Q: The target is a bacterial pentapeptide repeat-containing protein, with this sequence: MEGEDAVEKLLSGYAQGVRDFSGSDLSGKELYQVVLPGIILANAAIVQSDLCETALSSSDFTEADLSRTSLIEADLRWANLRESNLTDASLIGADLRWANLQNACLRKTDLTGADLIGAVLTGVDLSETILDSVRWSPSDKKAD

The starting design is a 64-residue minibinder: NKEDAKEEILEVMEKLAEAYVSGDEEEYIKYLDKFTKLMRDNIDDFDIDELDDIFEEMEEEIKQ

The two are predicted to dock like this:
């Protein structure tokens, strides 16, 4: 019940031009196919949520908790995911071109089929990440 | 004004491409952060499709 109010407030505010929703609690919410380019969700709790096919280009998820969230086929081009928690998240088929993932946690994250061309992965440990069919920049084949 | 912001974004995109081609990761991160912030600050003023063609050209250079 509280969560539906949070999504309703976010969508209403975004429609009115509000972009900064830092620190929001959207855990356990459904935002499937919602269009939110440029949204600021820094430090937000977005745990175990459905963000499949969401338009999130140029969004800011700095230090957000996205653990166990589905971002399947989400548009995250130019997104700031620095220091975010993506543990157990699904990003199958997500568009992460030119995203900043510096120091993000990708433990048990499923990036199958994701597009990472131009993405920054400095400080990311990929040893427990699923990387089948990922599109890489040539520079990302190295540890730094 | 809108044209000034677009000009600044295009200038930053050129620097981003130069940093990628030269292999300068520190410069790449610097200009990627600057680009992303400029886009977000002006998200209602831009036609993202207009910029996408330029990023497609950058993508082709990256693949080489």
């Amino acid at each position: 019940m509280e969560g539906e109010d949070a999504v309703e407030k976010l969508l209403s505010g975004y429609a009115q031009g509000v972009r900064d929703f830092s620190g929001s609690d959207l855990s356990g919410k459904e935002l499937y196919q919602v269009v939110l380019p440029g949204i600021i969700l820094a430090n937000a709790a977005i745990v175990q949520s459905d963000l499949c096919e969401t338009a999130l280009s140029s969004s800011d998820f700095t230090e957000a908790d996205l653990s166990r969230t589905s971002l399947i086929e989400a548009d995250l081009r130019w997104a700031n995911l620095r220091e975010s928690n993506l543990t157990d998240a699904s990003l199958i088929g997500a568009d992460l071109r030119w995203a900043n993932l510096q120091n993000a946690c990708l433990r048990k994250t499923d990036l199958t089929g994701a597009d990472l061309i131009g993405a920054v992965l400095t400080g990311v440990d990929l040893s427990e990440t699923i990387l089948d069919s990922v599109r890489w920049s040539p520079s990302d084949k190295k540890a730094d | 004004n809108k044209e000034d912001a677009k000009e600044e974004i295009l200038e930053v995109m050129e620097k981003l491409a130069e940093a990628y081609v030269s292999g300068d990761e520190e410069e790449y991160i610097k200009y990627l952060d600057k680009f992303t912030k400029l886009m977000r600050d002006n998200i209602d003023d831009f036609d993202i499709d207009e910029l996408d063609d330029i990023f497609e050209e950058m993508e082709e250079e990256i693949k080489q």

Where do they meet?

A: The binder's second and third helices lie across target loops bearing Trp78 and Trp98. Around these are the target's Arg19, Arg77, Arg82 and Arg97, with Pro37 toward one end and Val120 toward the other. All structures and binding effects here come from computation, not measurement. Each round makes substitutions in the baseline, the best binder so far.

Q: Binder Glu25 hydrogen-bonds to target Thr122. Binder Arg40 touches the target's Gly38, Ile40 and Asp60 and bonds to its Ser58 backbone. Is E25D with R40K a predicted upgrade or downgrade?

A: A downgrade. Asp25 only grazes Thr122, and Lys40 keeps just the contact with target Ile40. Shorter reach and the missing guanidinium group may both matter.

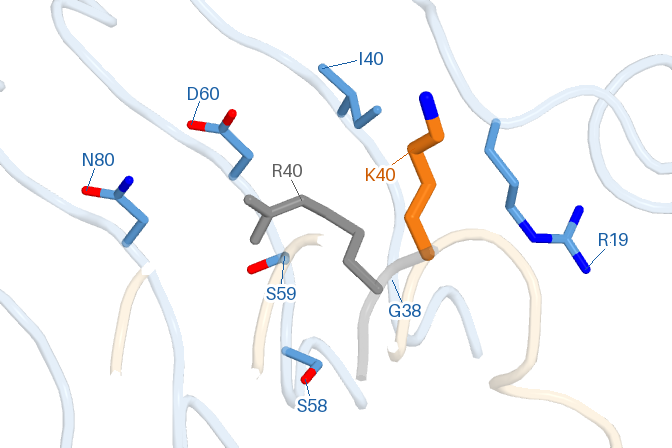
R40K near target Gly38, Ile40, Ser58 and Asp60, with the old side chain gray, the new one orange and target residues blue. Throughout, dashed lines are the polar contacts of just the one model drawn; the text follows the consensus of the predictions, so the two can differ.

Q: Binder Asp33 forms a salt bridge with target Arg82 and a hydrogen bond with Asn100, while binder Ile43 rests against target Pro37. Do D33E and I43Y disrupt the modelled association?

A: Yes, it is disrupted. Tyr43 still meets Pro37, but Glu33 finds no lasting partner. The longer acid may fit poorly, though the tyrosine could share the blame.

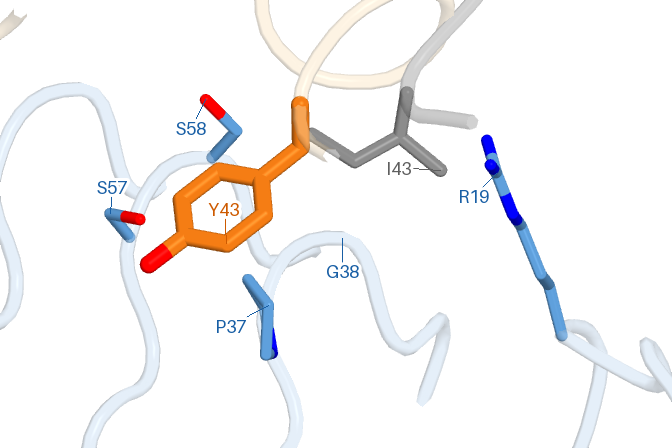
I43Y near target Arg19, Pro37 and Gly38.

Q: Could R40Y, replacing the arginine between target Ser58 and Asp60, cost the binder some predicted grip?

A: Yes, the grip loosens, and the pose is too uncertain to read contacts from. A rigid, neutral ring may be a poor stand-in for arginine beside an acidic residue.

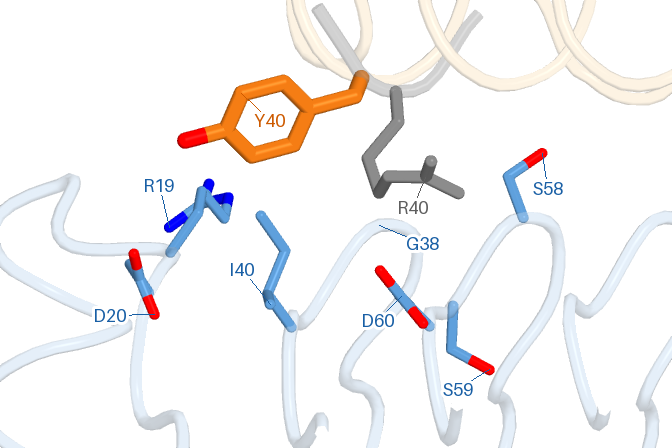
R40Y near target Gly38, Ile40, Ser58 and Asp60.

Q: Binder Phe35 touches target Trp78, and binder Asp44 pairs with target Arg19. Is the computed effect of F35L and D44Y on affinity enhancing, neutral or detrimental?

A: About neutral, so the baseline stays. Leu35 keeps the Trp78 contact. Tyr44 lies against Arg19 and Pro37, hydrogen-bonding to the former and to the latter's backbone, which may offset the lost salt bridge.

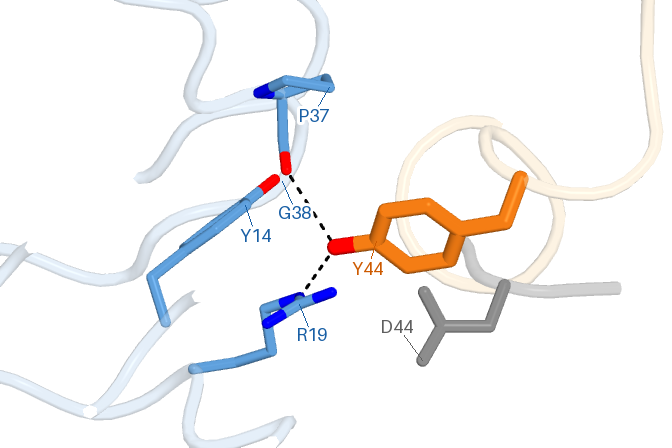
D44Y near target Arg19 and Pro37.

Q: Binder Tyr28 covers target Gly118 and Val120 and bonds to the Gly118 backbone. Binder Phe55 touches both target tryptophans. Is Y28F with F55V an expected upgrade or downgrade?

A: A downgrade. Phe28 meets Trp98 and Val120 but has no hydroxyl for the backbone bond. Val55 still reaches both tryptophans, with less surface to offer. Either loss could be responsible.

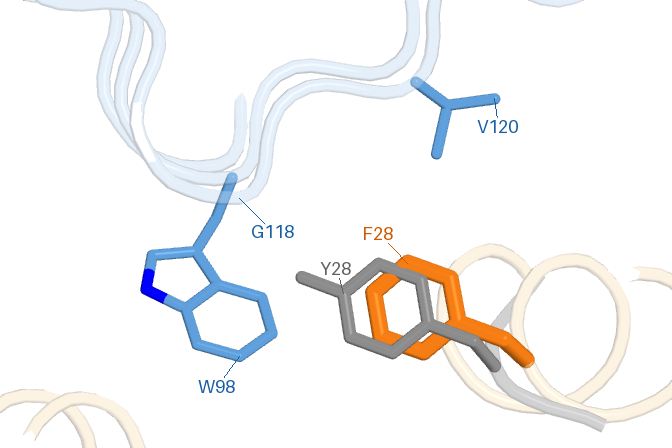
Y28F near target Trp98, Gly118 and Val120.

Q: Binder Glu25 bonds to target Thr122, and binder Ile29 touches target Gln102 and Val120. Do E25D and I29V disrupt the predicted association?

A: Yes, it suffers. Asp25 has no stable contact, and Val29 keeps only Val120. Each is a carbon shorter, apparently leaving this end of the site underfilled.

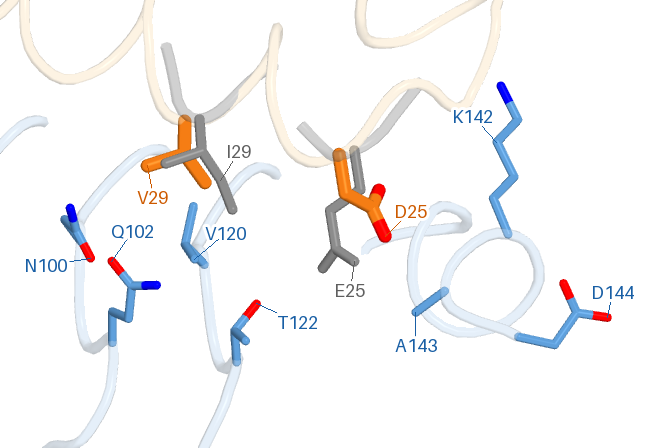
I29V and E25D near target Gln102, Val120 and Thr122.

Q: Binder Asp52 pairs with target Arg77, and binder Lys63 sits near the like-charged target Arg135. Could D52T and K63M cost some modelled grip?

A: No, the grip tightens, and this becomes the baseline. Thr52 hydrogen-bonds to Arg77 and touches Trp98, while Met63 makes no lasting contact. Binder Glu56 takes over from Glu59 in pairing with target Arg97. Added packing and relieved repulsion are both plausible causes.

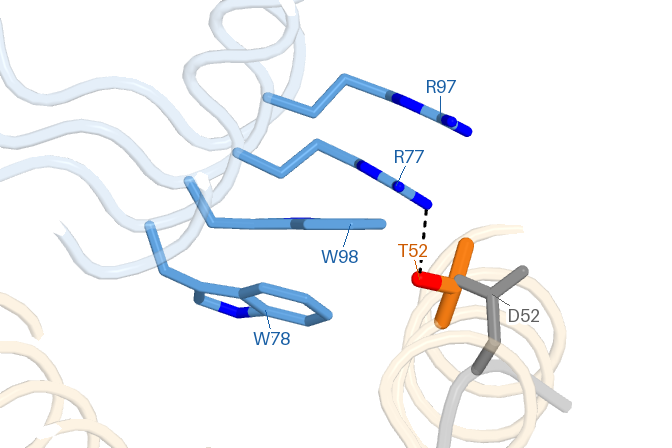
D52T near target Arg77, Trp78 and Trp98.

Q: Binder Ile29 now touches just target Val120, and binder Ile43 touches target Pro37. How would you classify the predicted effect of I29V and I43R on affinity?

A: Detrimental. Val29 retains Val120, but Arg43 leaves Pro37 and lies against target Arg19. Bringing positive charges together probably hurts, though the valine's share is unknown.

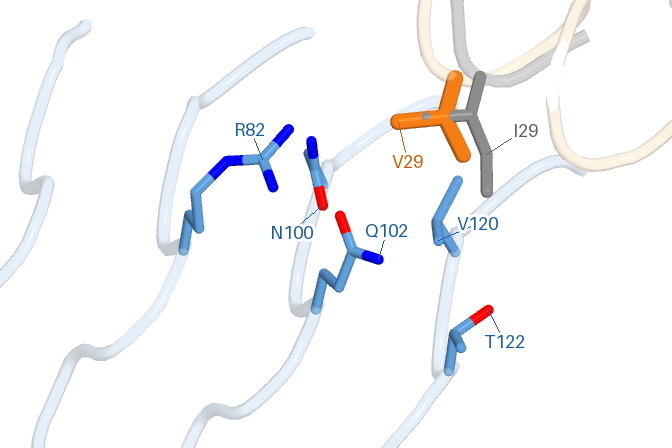
I29V near target Gln102 and Val120.

Q: Binder Leu32 rests against target Trp98, and binder Phe55 against Trp78 and Trp98. Is L32R with F55Y a computed upgrade or downgrade?

A: An upgrade, and both are carried forward. Arg32 hydrogen-bonds to the backbones of both tryptophans and lies along target Trp78 and Asn100. Tyr55 keeps the ring contacts. Arginine's long reach and donor groups seem suited to these loops, but the two contributions cannot be separated.

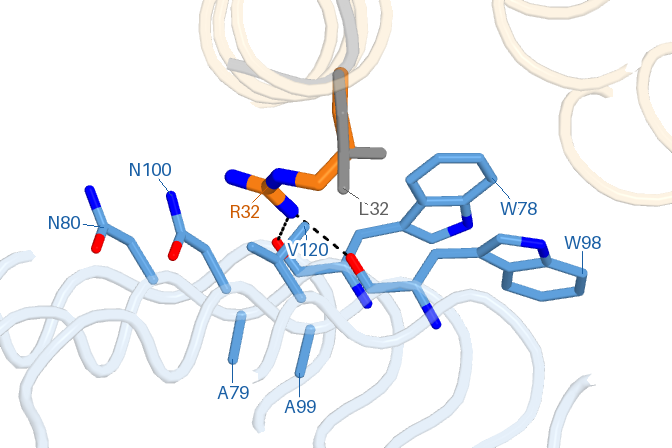
L32R near target Trp78, Trp98 and Asn100.

Q: Binder Tyr28 bonds to the target's Gly118 backbone and touches Val120, while binder Phe35 meets target Trp78. Do Y28L and F35Y disrupt the expected association?

A: Yes, severely. Tyr35 still meets Trp78, but Leu28 loses the bond and only brushes Val120. Losing both ring and hydroxyl at 28 is a likely contributor.

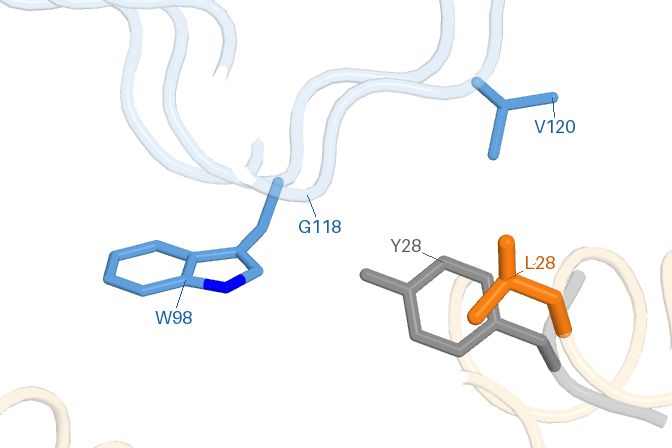
Y28L near target Trp98, Gly118 and Val120.

Q: Binder Ile29 touches target Gln102 and Val120, and binder Asp49 now pairs with target Arg77. Could I29M and D49S cost some predicted grip?

A: Yes, a great deal. Met29 keeps only Val120, and Ser49 offers Arg77 a hydrogen bond in place of a salt bridge. Binder Asp33 also loses target Asn100. Weaker charge pairing and poorer fit may combine.

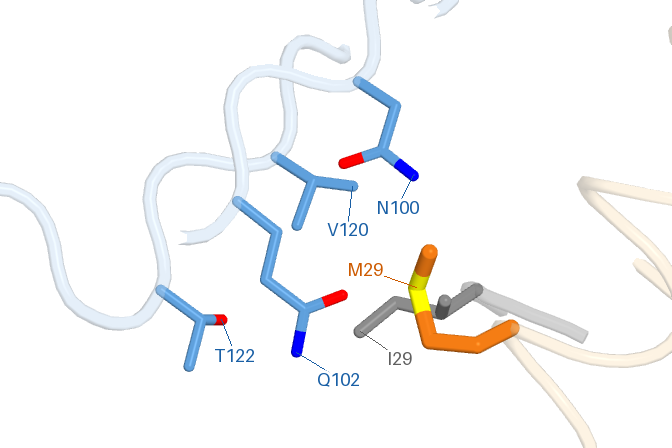
I29M near target Gln102 and Val120.

Q: Binder Glu3, in the first helix, has no stable target contact. Is E3K enhancing, neutral or detrimental for modelled affinity?

A: Strongly detrimental. Lys3 makes no stable contact either. Some contacts shift elsewhere, but they do not explain a drop this large.

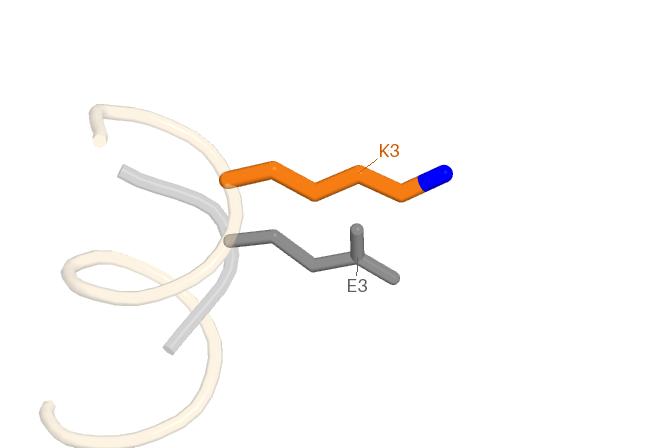
E3K, with no target residue close enough to be drawn.

Q: Binder Arg32 bonds to the backbones of target Trp78 and Trp98, and binder Tyr55 touches their rings. Is R32G with Y55F a predicted upgrade or downgrade?

A: A large downgrade. Phe55 still touches both rings, but Gly32 holds nothing. Glycine removes the backbone bonds and may destabilize the helix, although the lost hydroxyl at 55 could also count.

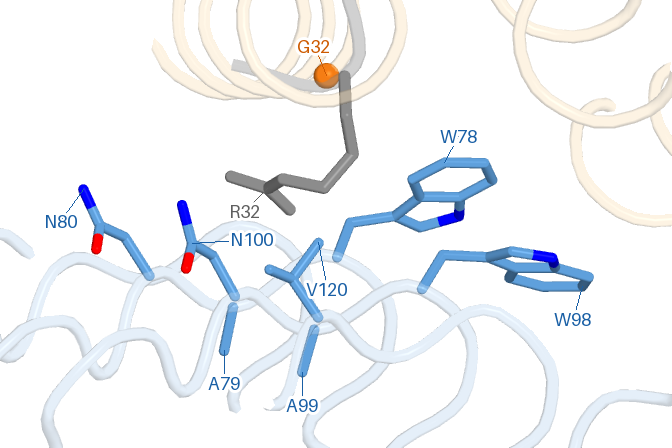
R32G near target Trp78, Trp98 and Asn100.

Q: Binder Thr36 touches target Ser58 and Trp78 and bonds to the Trp78 backbone. Does T36A disrupt the computed association?

A: No, association is promoted, giving a new baseline. Ala36 keeps only its contact with Trp78, while binder Arg40 regains target Ile40 and Asp60, and binder Ile43 reaches target Arg19. A small, helix-favoring residue may let the helix settle better, outweighing the lost bond.

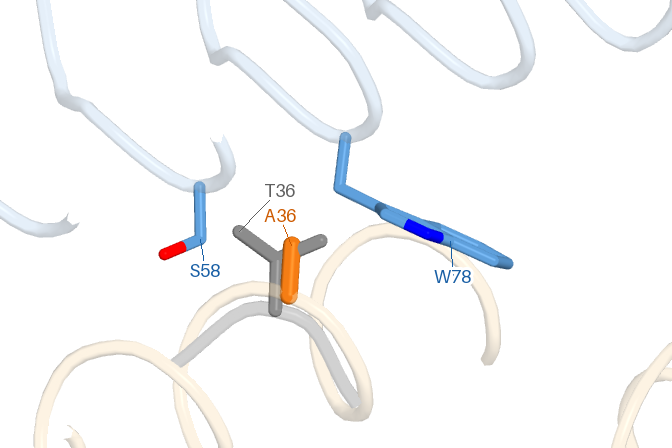
T36A near target Ser58 and Trp78.

Q: Binder Asp45 has no lasting target contact, and binder Tyr55 meets both target tryptophans. Could D45N and Y55F cost some expected grip?

A: Yes, the grip loosens sharply. Asn45 stays unengaged, Phe55 loses Trp98, and binder Asp49 parts from target Arg77. The hydroxyl may help position the third helix, but the lost charge at 45 may matter too.

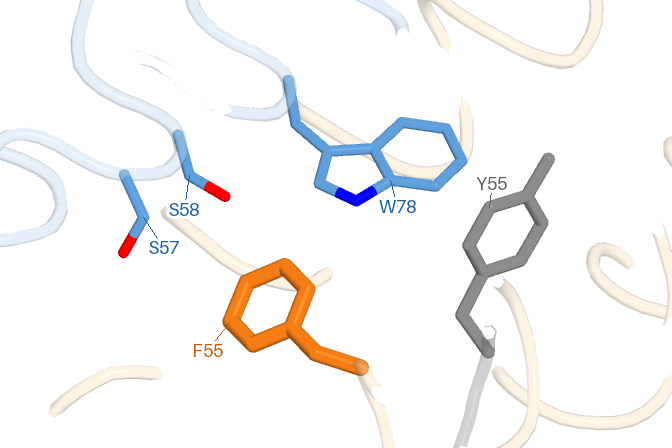
Y55F near target Ser57, Ser58 and Trp78, with the old binder laid onto the new pose.

Q: Binder Ile43 touches target Arg19, Pro37 and Gly38. Binder Glu56 pairs with target Arg97 and touches Trp98. How would you classify the predicted effect of I43K and E56S on affinity?

A: Strongly detrimental. Lys43 still meets Pro37 but puts positive charge against Arg19, while Ser56 loses the salt bridge and hardly reaches Trp98. Both seem ill-suited to an arginine-rich surface.

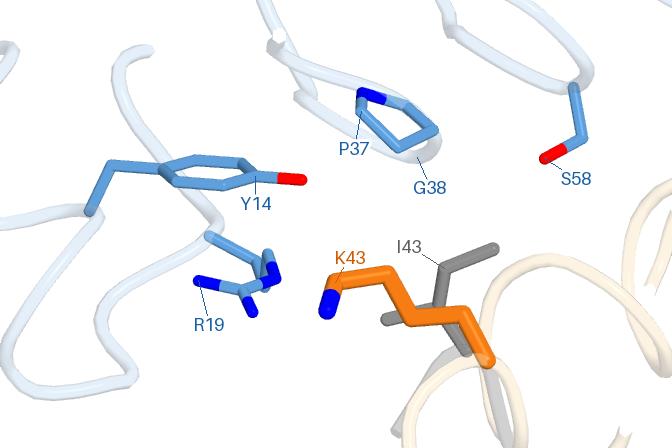
I43K near target Arg19, Pro37 and Gly38.

Q: Binder Met13 has no stable target contact, while binder Ile43 spans target Arg19, Pro37 and Gly38. Is M13L with I43V a modelled upgrade or downgrade?

A: A downgrade. Leu13 remains unengaged, and Val43 keeps only Pro37. Binder Glu25 and Tyr28 also lose their hydrogen bonds to the target. Valine may be too small, or Leu13 may alter the binder's own packing.

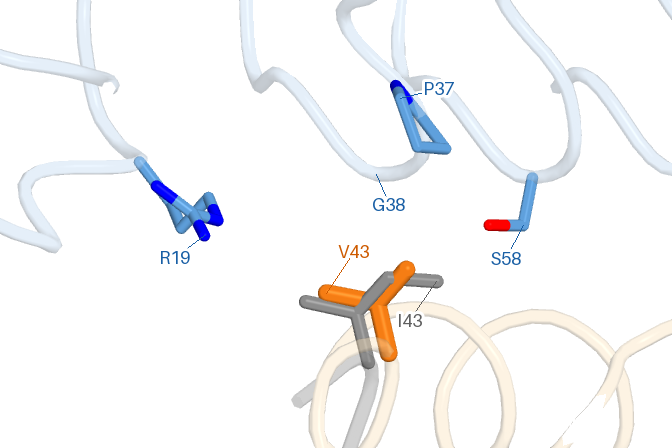
I43V near target Arg19, Pro37 and Gly38.

Q: Binder Tyr28 bonds to target Gly118 and touches Val120, and binder Ile29 meets target Gln102 and Val120. Do Y28F and I29V disrupt the predicted association?

A: Yes, badly. Both new residues touch only Val120, and binder Asp49 again loses target Arg77. Trimming these neighbors probably weakens an anchor at this end of the helix.

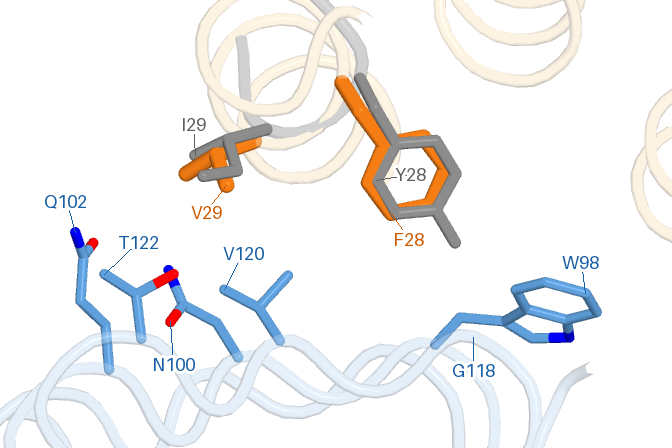
Y28F and I29V near target Gln102, Gly118 and Val120.

Q: Which design comes out best overall?

A: The one carrying L32R, T36A, D52T, F55Y and K63M. It is predicted to bind far better than the start, with a confidently modelled interface: NKEDAKEEILEVMEKLAEAYVSGDEEEYIKYRDKFAKLMRDNIDDFDIDELTDIYEEMEEEIMQ

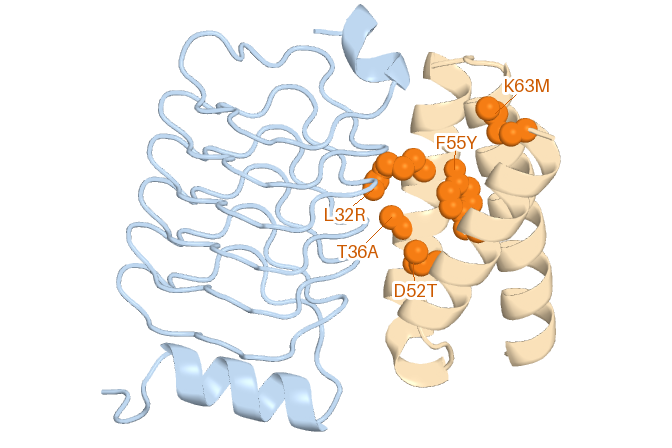
The final complex, with the target pale blue, the binder pale orange and side chains that differ from the start as orange spheres.

Q: What does this target want from a binder?

A: The predictions favor covering target Trp78 and Trp98 with the binder's Phe35, Met39, Thr52 and Tyr55, with a small alanine at 36 and Arg32 reaching the backbone beneath the rings. At one end, they favor binder Tyr28 bonding to target Gly118, Ile29 against target Val120, and Glu25 long enough to reach target Thr122. At the other, they favor binder Arg40 by target Ser58 and Asp60, and Ile43 over target Pro37.

Binder Asp33, Asp44, Asp49 and Glu56 match target Arg82, Arg19, Arg77 and Arg97 respectively, although tyrosine at 44 appears tolerated alongside leucine at 35.

The predictions disfavor positive charge at binder position 43, lysine at 3, tyrosine at 40, glycine at 32, smaller residues at 25, 28 and 29, and losing the hydroxyl at 55. Most substitutions come in pairs, so the evidence for a single position is firmest at 3, 36 and 40.